Mutating a nanobody against an FHA domain-containing protein

Target, an FHA domain-containing protein from a Chloroflexota bacterium: MDTFSTRHMDIQDSGSAMPDHLPPLESDQHILLVFTEQNQHIQFSLDHQMVLGRRCPDNSQPPDVDLATFGAYPAGVSRRHCVLRREAGKLIVMDLGSSNGTKVNDYRLTPHSPFQIVNGDALWLGRLQAWIYFKA

Starting nanobody, numbered sequentially like the target: QVQLVESGGGLVQAGGSLRLSCAASGSISSFYALGWYRQAPGKQREVVATSYIGGRLMYADSVKGRFTISRDNDKNTVDLQMNNLKPEDTADYYCRAVRRIGPVSLDEYWGQGTQVTVSS

A model of the two together, with the target as the first chain:
Amino acid sequence: MDTFSTRHMDIQDSGSAMPDHLPPLESDQHILLVFTEQNQHIQFSLDHQMVLGRRCPDNSQPPDVDLATFGAYPAGVSRRHCVLRREAGKLIVMDLGSSNGTKVNDYRLTPHSPFQIVNGDALWLGRLQAWIYFKA
Amino acid sequence: QVQLVESGGGLVQAGGSLRLSCAASGSISSFYALGWYRQAPGKQREVVATSYIGGRLMYADSVKGRFTISRDNDKNTVDLQMNNLKPEDTADYYCRAVRRIGPVSLDEYWGQGTQVTVSS
Repeated sequence: MDTFSTRHMDIQDSGSAMPDHLPPLESDQHILLVFTEQNQHIQFSLDHQMVLGRRCPDNSQPPDVDLATFGAYPAGVSRRHCVLRREAGKLIVMDLGSSNGTKVNDYRLTPHSPFQIVNGDALWLGRLQAWIYFKA
Repeated sequence: QVQLVESGGGLVQAGGSLRLSCAASGSISSFYALGWYRQAPGKQREVVATSYIGGRLMYADSVKGRFTISRDNDKNTVDLQMNNLKPEDTADYYCRAVRRIGPVSLDEYWGQGTQVTVSS
């Protein structure tokens, strides 16, 4: 019973972290993805739904949002990895059976099951991480 | 600096219930995420449940329908009600709090853990 060890995580103030600003959203319909490891970002308008993935040269159905320039291939991003869509004022992500999976923060998504995103979540397509921002 | 202290662990028979509580040393109302993680012997730590700012709740698939996370901003606590417990729920359970300090910057805090043992 007394095998518990007292362990308090010493969480230092991350005030030395990256700049606090984000690019402004171009409209209420835009989604912003921020790739901090790649020091890049992308915005796109989301009216209905948009497939995220990696374009390749063959005749495959391309994604609506191509992440190839953010190192998607070595990070294990599928050609059609996940879909983002708006539902009743919420942003939903759904993994499309990707090879390496989709995560929101620490949660690996069940393929084909809708999952709500909250502003500022970390979205992982395989090993490619983005912070996601939008107006609700 | 926020400190987190878990309580409520113990020995319970399969099918039983336990309620874990995590007391924070400061206000939790602005935390981006408050959650429970667990680590069984010889396994990696895994997420159990998270309460996000704005009210979104997330659960690991293995606990959906059996566990309920709740927070009380007045008491600065986050609780995990665990029902219909199974032997595979045996683990050390840890409270985690996450504060957003910038658009891409987070601070995280962990408790010391509380042991849950579910006997068959």

All structures and outcomes here are computed, so each change in binding is a prediction and not a measurement.

1. What does Y52Q do to the starting design, the first parent? Binder Tyr52, in CDR2, lies against target Asn105 and hydrogen-bonds to it. Prediction: Computed binding goes down. Glutamine only grazes Asn105, and the binder shifts, losing the contacts of its Val47 and Thr50 with target Tyr107. New contacts elsewhere do not compensate, suggesting that the ring helps seat the binder.

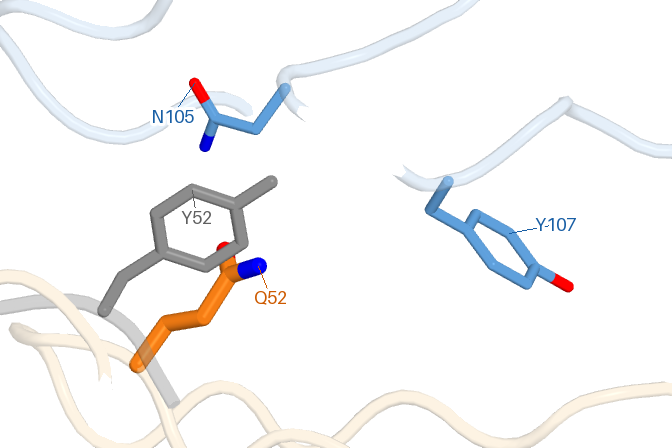
Y52Q near target Asn105 and Tyr107, with the old side chain gray, the new one orange and target residues blue. Each close-up shows one of several predicted models, with close polar atoms joined by dashes; the text follows the consensus of the predictions, so the two can differ.

2. How does F31M+R96K fare? Binder Phe31 in CDR1 has no lasting contact, while Arg96 in CDR3 forms a salt bridge with target Asp106. Prediction: The pair is beneficial and becomes the parent. The pose shifts, lysine keeps the salt bridge, and Met31 stays unengaged. Either positive side chain can evidently pair with Asp106, but neither mutation can be credited alone.

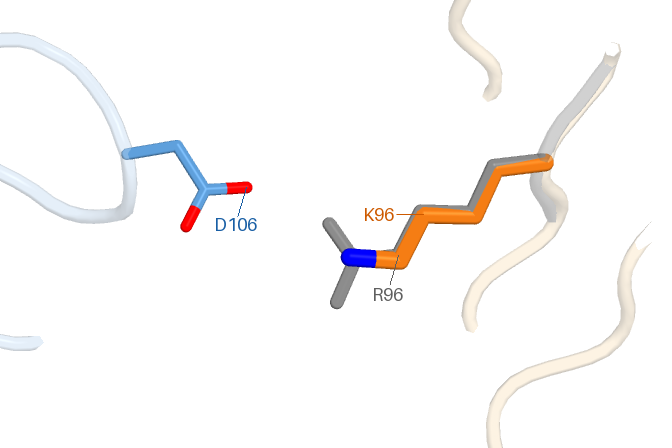
R96K beside target Asp106, with the old binder superposed on the new pose.

3. What follows from R56Q+Y59F in CDR2? Binder Arg56 forms a salt bridge with target Asp121, hydrogen-bonds to the Gln116 backbone and rests on Val118. Binder Tyr59 just brushes target Tyr107. Prediction: The variant ranks lower. It docks differently, with Gln56 against target Met18 and Trp131 and Phe59 making no steady contact. Losing the charge that pairs with Asp121 is a plausible cause, though it is not isolated.

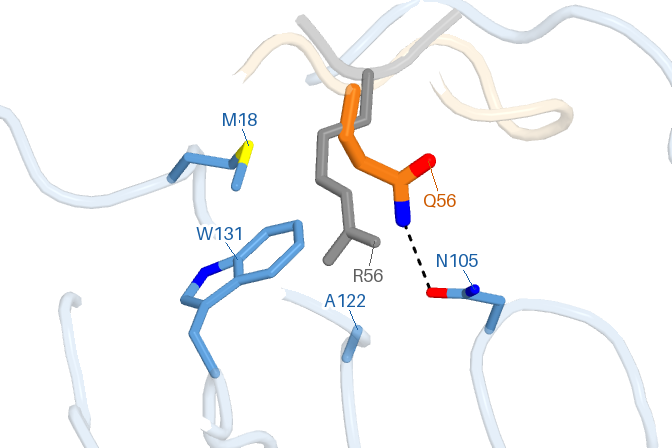
R56Q with target Met18, Asn105, Ala122 and Trp131, the two binders superposed.

4. What is the effect of M58F+G102N+P103W? Binder Met58 in CDR2 touches target Tyr107 and Phe115, with a backbone hydrogen bond to Tyr107. In CDR3, Gly102 has no regular partner, while Pro103 meets target Leu22 and Tyr133, with a backbone hydrogen bond to the latter. Prediction: This is strongly deleterious. No reliable binding arrangement emerges. The larger side chains may not fit, or CDR3 may lose the shape that glycine and proline allow.

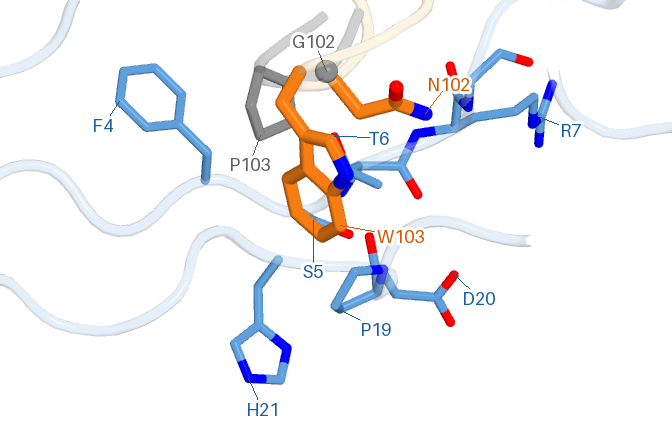
P103W and G102N overlaid on the parent's pose, near target Phe4 to His8 and Pro19 to His21.

5. What about I101V+V104I+S105L in CDR3? Binder Val104 sits against target Val34, Thr36 and Trp131, while binder Ile101 and Ser105 make no steady contact. Prediction: The result is a loss. Ile104 keeps Thr36 and Trp131 but no longer meets Val34, and the other new residues find no partner. This largely nonpolar patch may fit valine better, although the accompanying mutations could contribute.

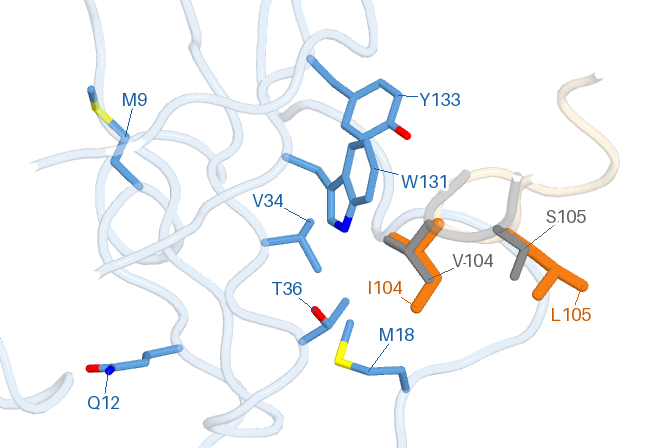
V104I and S105L near target Val34, Thr36, Trp131 and Tyr133.

6. What does G102S do? Binder Gly102 lies in CDR3 without a steady hold on the target. Prediction: It stabilizes the complex and is carried forward. Serine has no lasting contact either, but binder Val104 gains a backbone hydrogen bond to target Trp131. Being less flexible than glycine, serine may favor a loop shape that permits this bond.

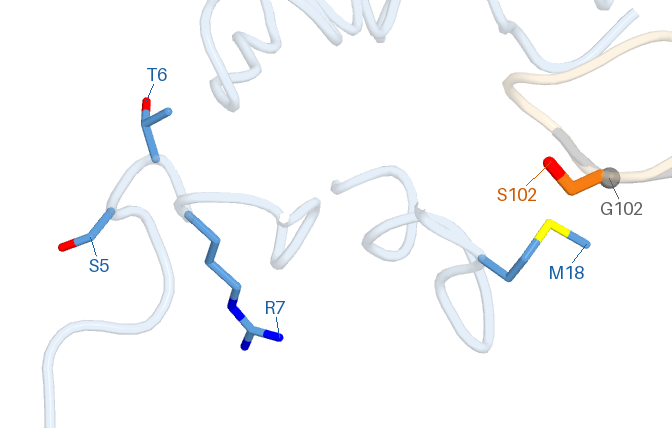
G102S near target Ser5, Thr6, Arg7 and Met18.

7. How does Y52R compare with the parent? Binder Tyr52 still rests on target Asn105 and hydrogen-bonds to it. Prediction: Computed binding falls sharply. Arg52 forms a salt bridge with target Asp121, but in a different pose. Together with step 1, this suggests that a flexible polar side chain cannot replace the ring at Asn105, even when it finds a charged partner.

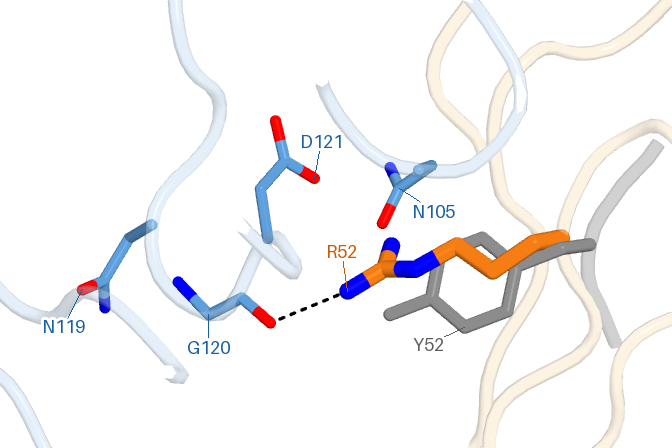
Y52R with target Asn105 and Asn119 to Asp121, the two binders superposed.

8. What comes of V104L+D107E? Binder Val104 contacts target Val34, Thr36 and Trp131, now with the backbone bond to Trp131. Binder Asp107 in CDR3 has no steady partner. Prediction: The pair destabilizes the complex. Leu104 keeps Val34 and Thr36 and reaches target Pro19 and Leu22, but gives up Trp131 entirely. Binder Pro103 stops packing against target Tyr133, and Glu107 stays unengaged. The longer leucine may displace the loop, though it is not tested alone.

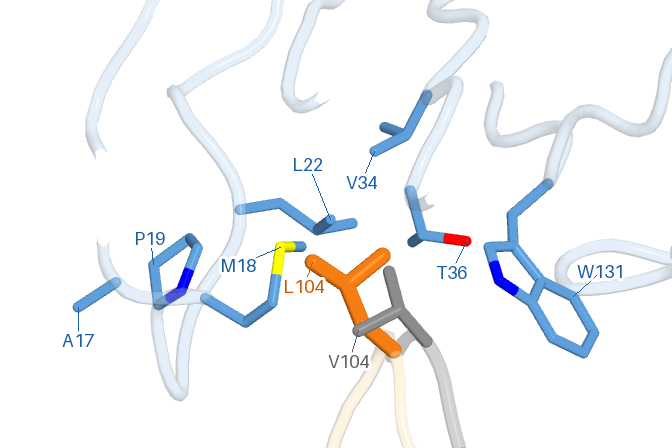
V104L among target Pro19, Leu22, Val34, Thr36 and Trp131.

9. What happens with L106I? Binder Leu106, in CDR3, leans on target Trp131. Prediction: The mutation is neutral and is not kept. Isoleucine makes the same contact, so the indole ring appears to accept either branching pattern in an aliphatic side chain of this size.

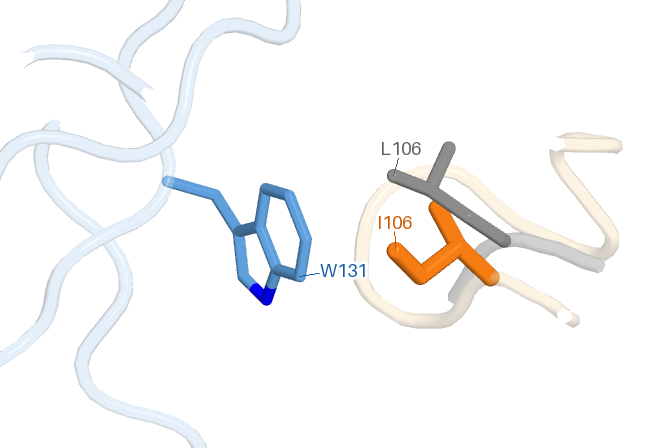
L106I beside target Trp131.

10. Where does L34M+M58I+I101L rank? Binder Met58 touches target Tyr107 and Phe115 and bonds to Tyr107 through the backbone. Binder Leu34 in CDR1 and Ile101 have no lasting contacts. Prediction: It ranks about level with the parent, which stays. Ile58 preserves methionine's contacts, while Met34 and Leu101 add none. Either aliphatic residue seems a suitable neighbor for these aromatic rings.

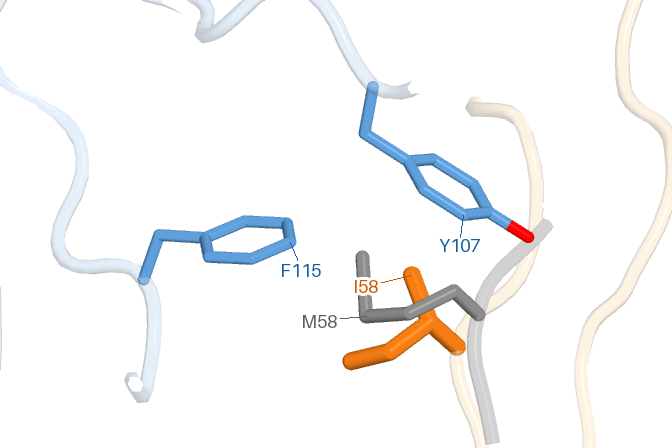
M58I with target Tyr107 and Phe115.

11. What is the effect of I53L? Binder Ile53 is in CDR2 but has no regular contact with the target. Prediction: Computed binding is essentially unchanged, and the parent stands. Leucine is equally unengaged, as might be expected for an exchange of isomers outside the contact surface.

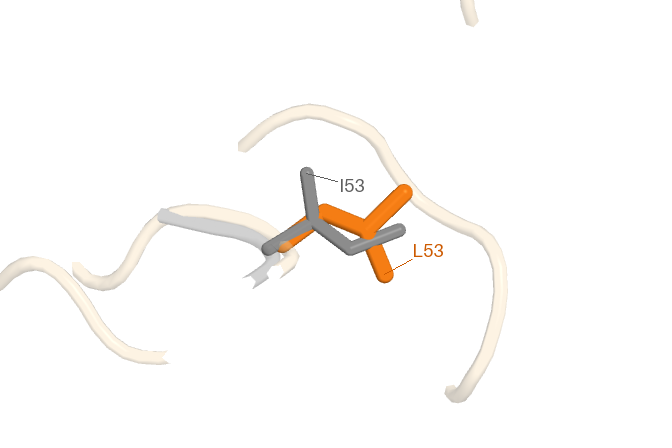
I53L, with no target residue close enough to be drawn.

12. How does L34M+M58I fare by itself? Binder Leu34 has no steady partner, and Met58 lies against target Tyr107 and Phe115. Prediction: The pair is neutral and is not adopted. Ile58 again keeps both aromatic contacts and the backbone bond, and Met34 adds nothing. Comparison with step 10 suggests that I101L matters little in this setting.

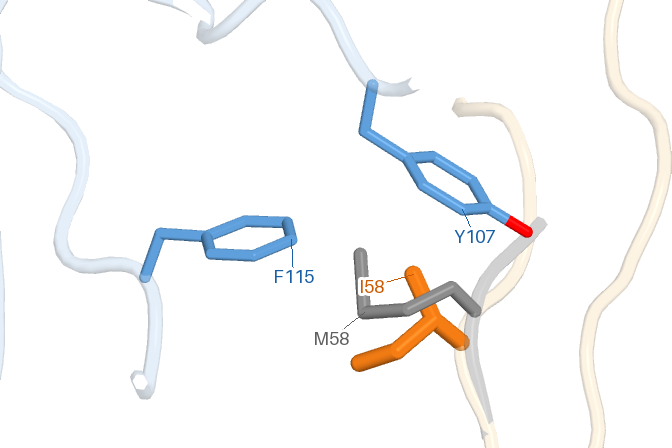
M58I next to target Tyr107 and Phe115.

13. What does S102G+V104I+D107E do? Binder Ser102 and Asp107 have no steady contacts, while Val104 meets target Val34, Thr36 and Trp131 and bonds to Trp131 through the backbone. Prediction: The loss is large. Ile104 retains Thr36 and Trp131 but loses Val34 and the hydrogen bond, and binder Pro103 no longer nestles against target Tyr133. Gly102 and Glu107 find no partners. Undoing step 6 probably compounds a poorer fit at position 104.

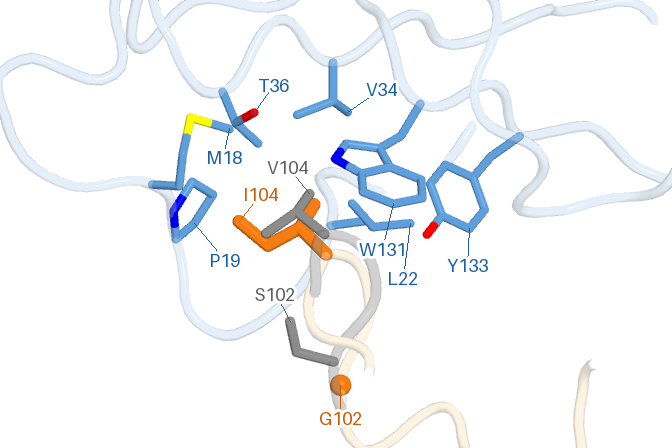
V104I and S102G near target Leu22, Val34, Thr36, Trp131 and Tyr133.

14. What follows from T50K+R56N+Y59S in CDR2? Binder Thr50 lies against target Tyr107, with hydrogen bonds that include a backbone one. Binder Arg56 engages target Gln116, Val118 and Asp121, and Tyr59 skims target Tyr107. Prediction: The variant ranks far lower. In a different pose, Lys50 meets target Met18, Asn56 rests on and hydrogen-bonds to target Asp106, and Ser59 grazes target Ala17 and Met18. Removing the anchors at Tyr107 and Asp121 together probably lets the binder move.

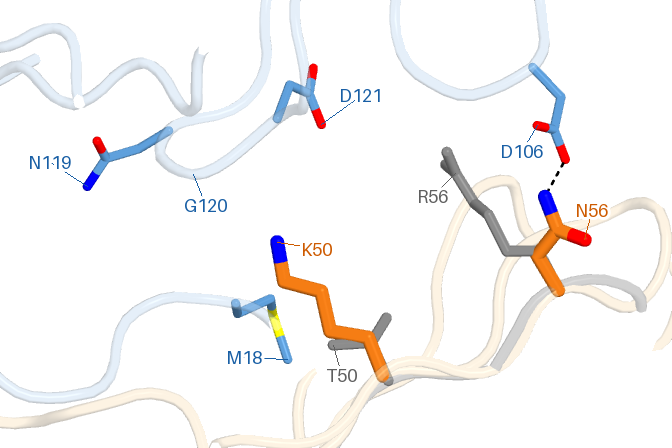
R56N and T50K with target Met18, Asp106 and Asn119 to Asp121, the two binders superposed.

15. What comes of Y32E+M58I+I101L? Binder Tyr32 in CDR1 hydrogen-bonds to target Asn105 and Asp121. Binder Met58 contacts target Tyr107 and Phe115, and Ile101 has no steady partner. Prediction: This is a gain, and the variant becomes the parent. Glu32 gives up tyrosine's hydrogen bonds, Ile58 keeps methionine's contacts, and Leu101 stays unengaged. Steps 10 and 12 hint that Y32E matters most, but it is never tried alone, and the contacts do not explain the gain.

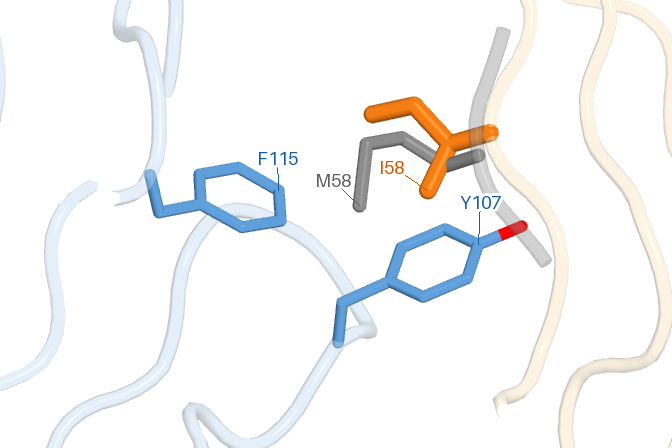
M58I alongside target Tyr107 and Phe115.

16. What happens with L106F? Binder Leu106 rests against the ring of target Trp131. Prediction: The complex is greatly destabilized, and the binder has no dependable placement. Since isoleucine is tolerated here, the bulkier, rigid phenyl ring probably does not fit beside the tryptophan.

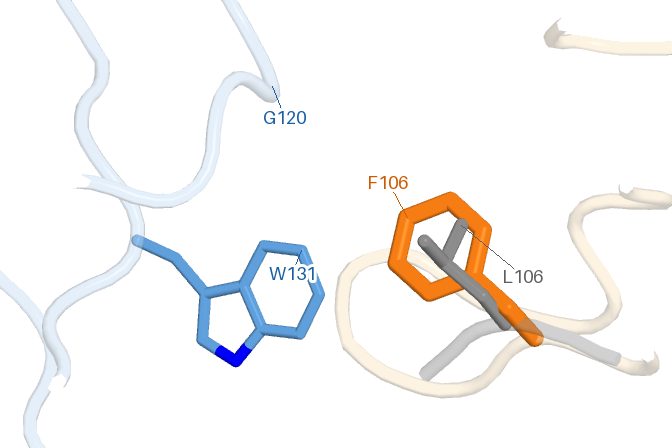
L106F overlaid on the parent's pose, near target Gly120 and Trp131.

17. How does T50I+R56L fare? Binder Thr50 touches and hydrogen-bonds to target Tyr107, while Arg56 bonds to the target's Gln116 backbone, lies on Val118 and pairs with Asp121. Prediction: The pair is strongly deleterious, leaving no trustworthy model of the complex. These nonpolar side chains can supply neither hydrogen bonds nor a salt bridge, a likely cause, though their separate effects are unknown.

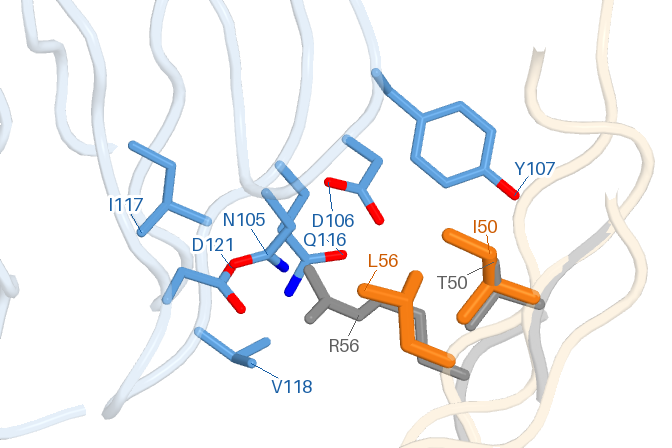
R56L and T50I overlaid on the parent's pose, near target Tyr107, Gln116, Val118 and Asp121.

The best design is that of step 15, carrying F31M+Y32E+M58I+R96K+I101L+G102S. It ranks far higher than the start in predicted binding, and its interface is modelled with confidence.

Final nanobody: QVQLVESGGGLVQAGGSLRLSCAASGSISSMEALGWYRQAPGKQREVVATSYIGGRLIYADSVKGRFTISRDNDKNTVDLQMNNLKPEDTADYYCKAVRRLSPVSLDEYWGQGTQVTVSS

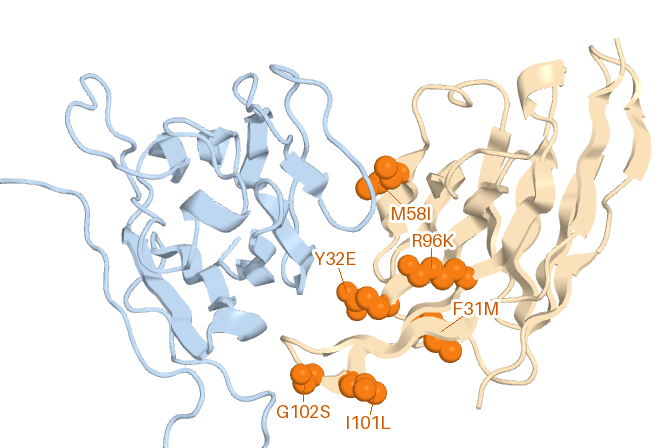
The final complex, with the target pale blue, the binder pale orange and side chains that differ from the start as orange spheres.

The predictions favor a binder that meets the target's acidic residues with positive charge: Lys96 (or arginine) at Asp106, and Arg56 at Asp121. Around the target's Asn105, Asp106, Tyr107 and Phe115, they favor the ring of binder Tyr52, the small hydroxyl side chain of Thr50 and an aliphatic methionine or isoleucine at 58. Framework Tyr37 and Val47 support this patch throughout the starting and final designs, but are untested.

On the target's Leu22, Val34, Thr36, Trp131 and Tyr133, the predictions favor compact nonpolar CDR3 residues: Pro103, Val104, and leucine or isoleucine at 106. Binder Ser102 appears to help indirectly, and the untested Arg100 hydrogen-bonds to target Gly120 and Tyr133.

The predictions disfavor glutamine or arginine at binder position 52 and phenylalanine at 106. Every variant that replaces Thr50, Arg56 or Pro103, or enlarges Val104, also ranks lower, though always alongside other mutations.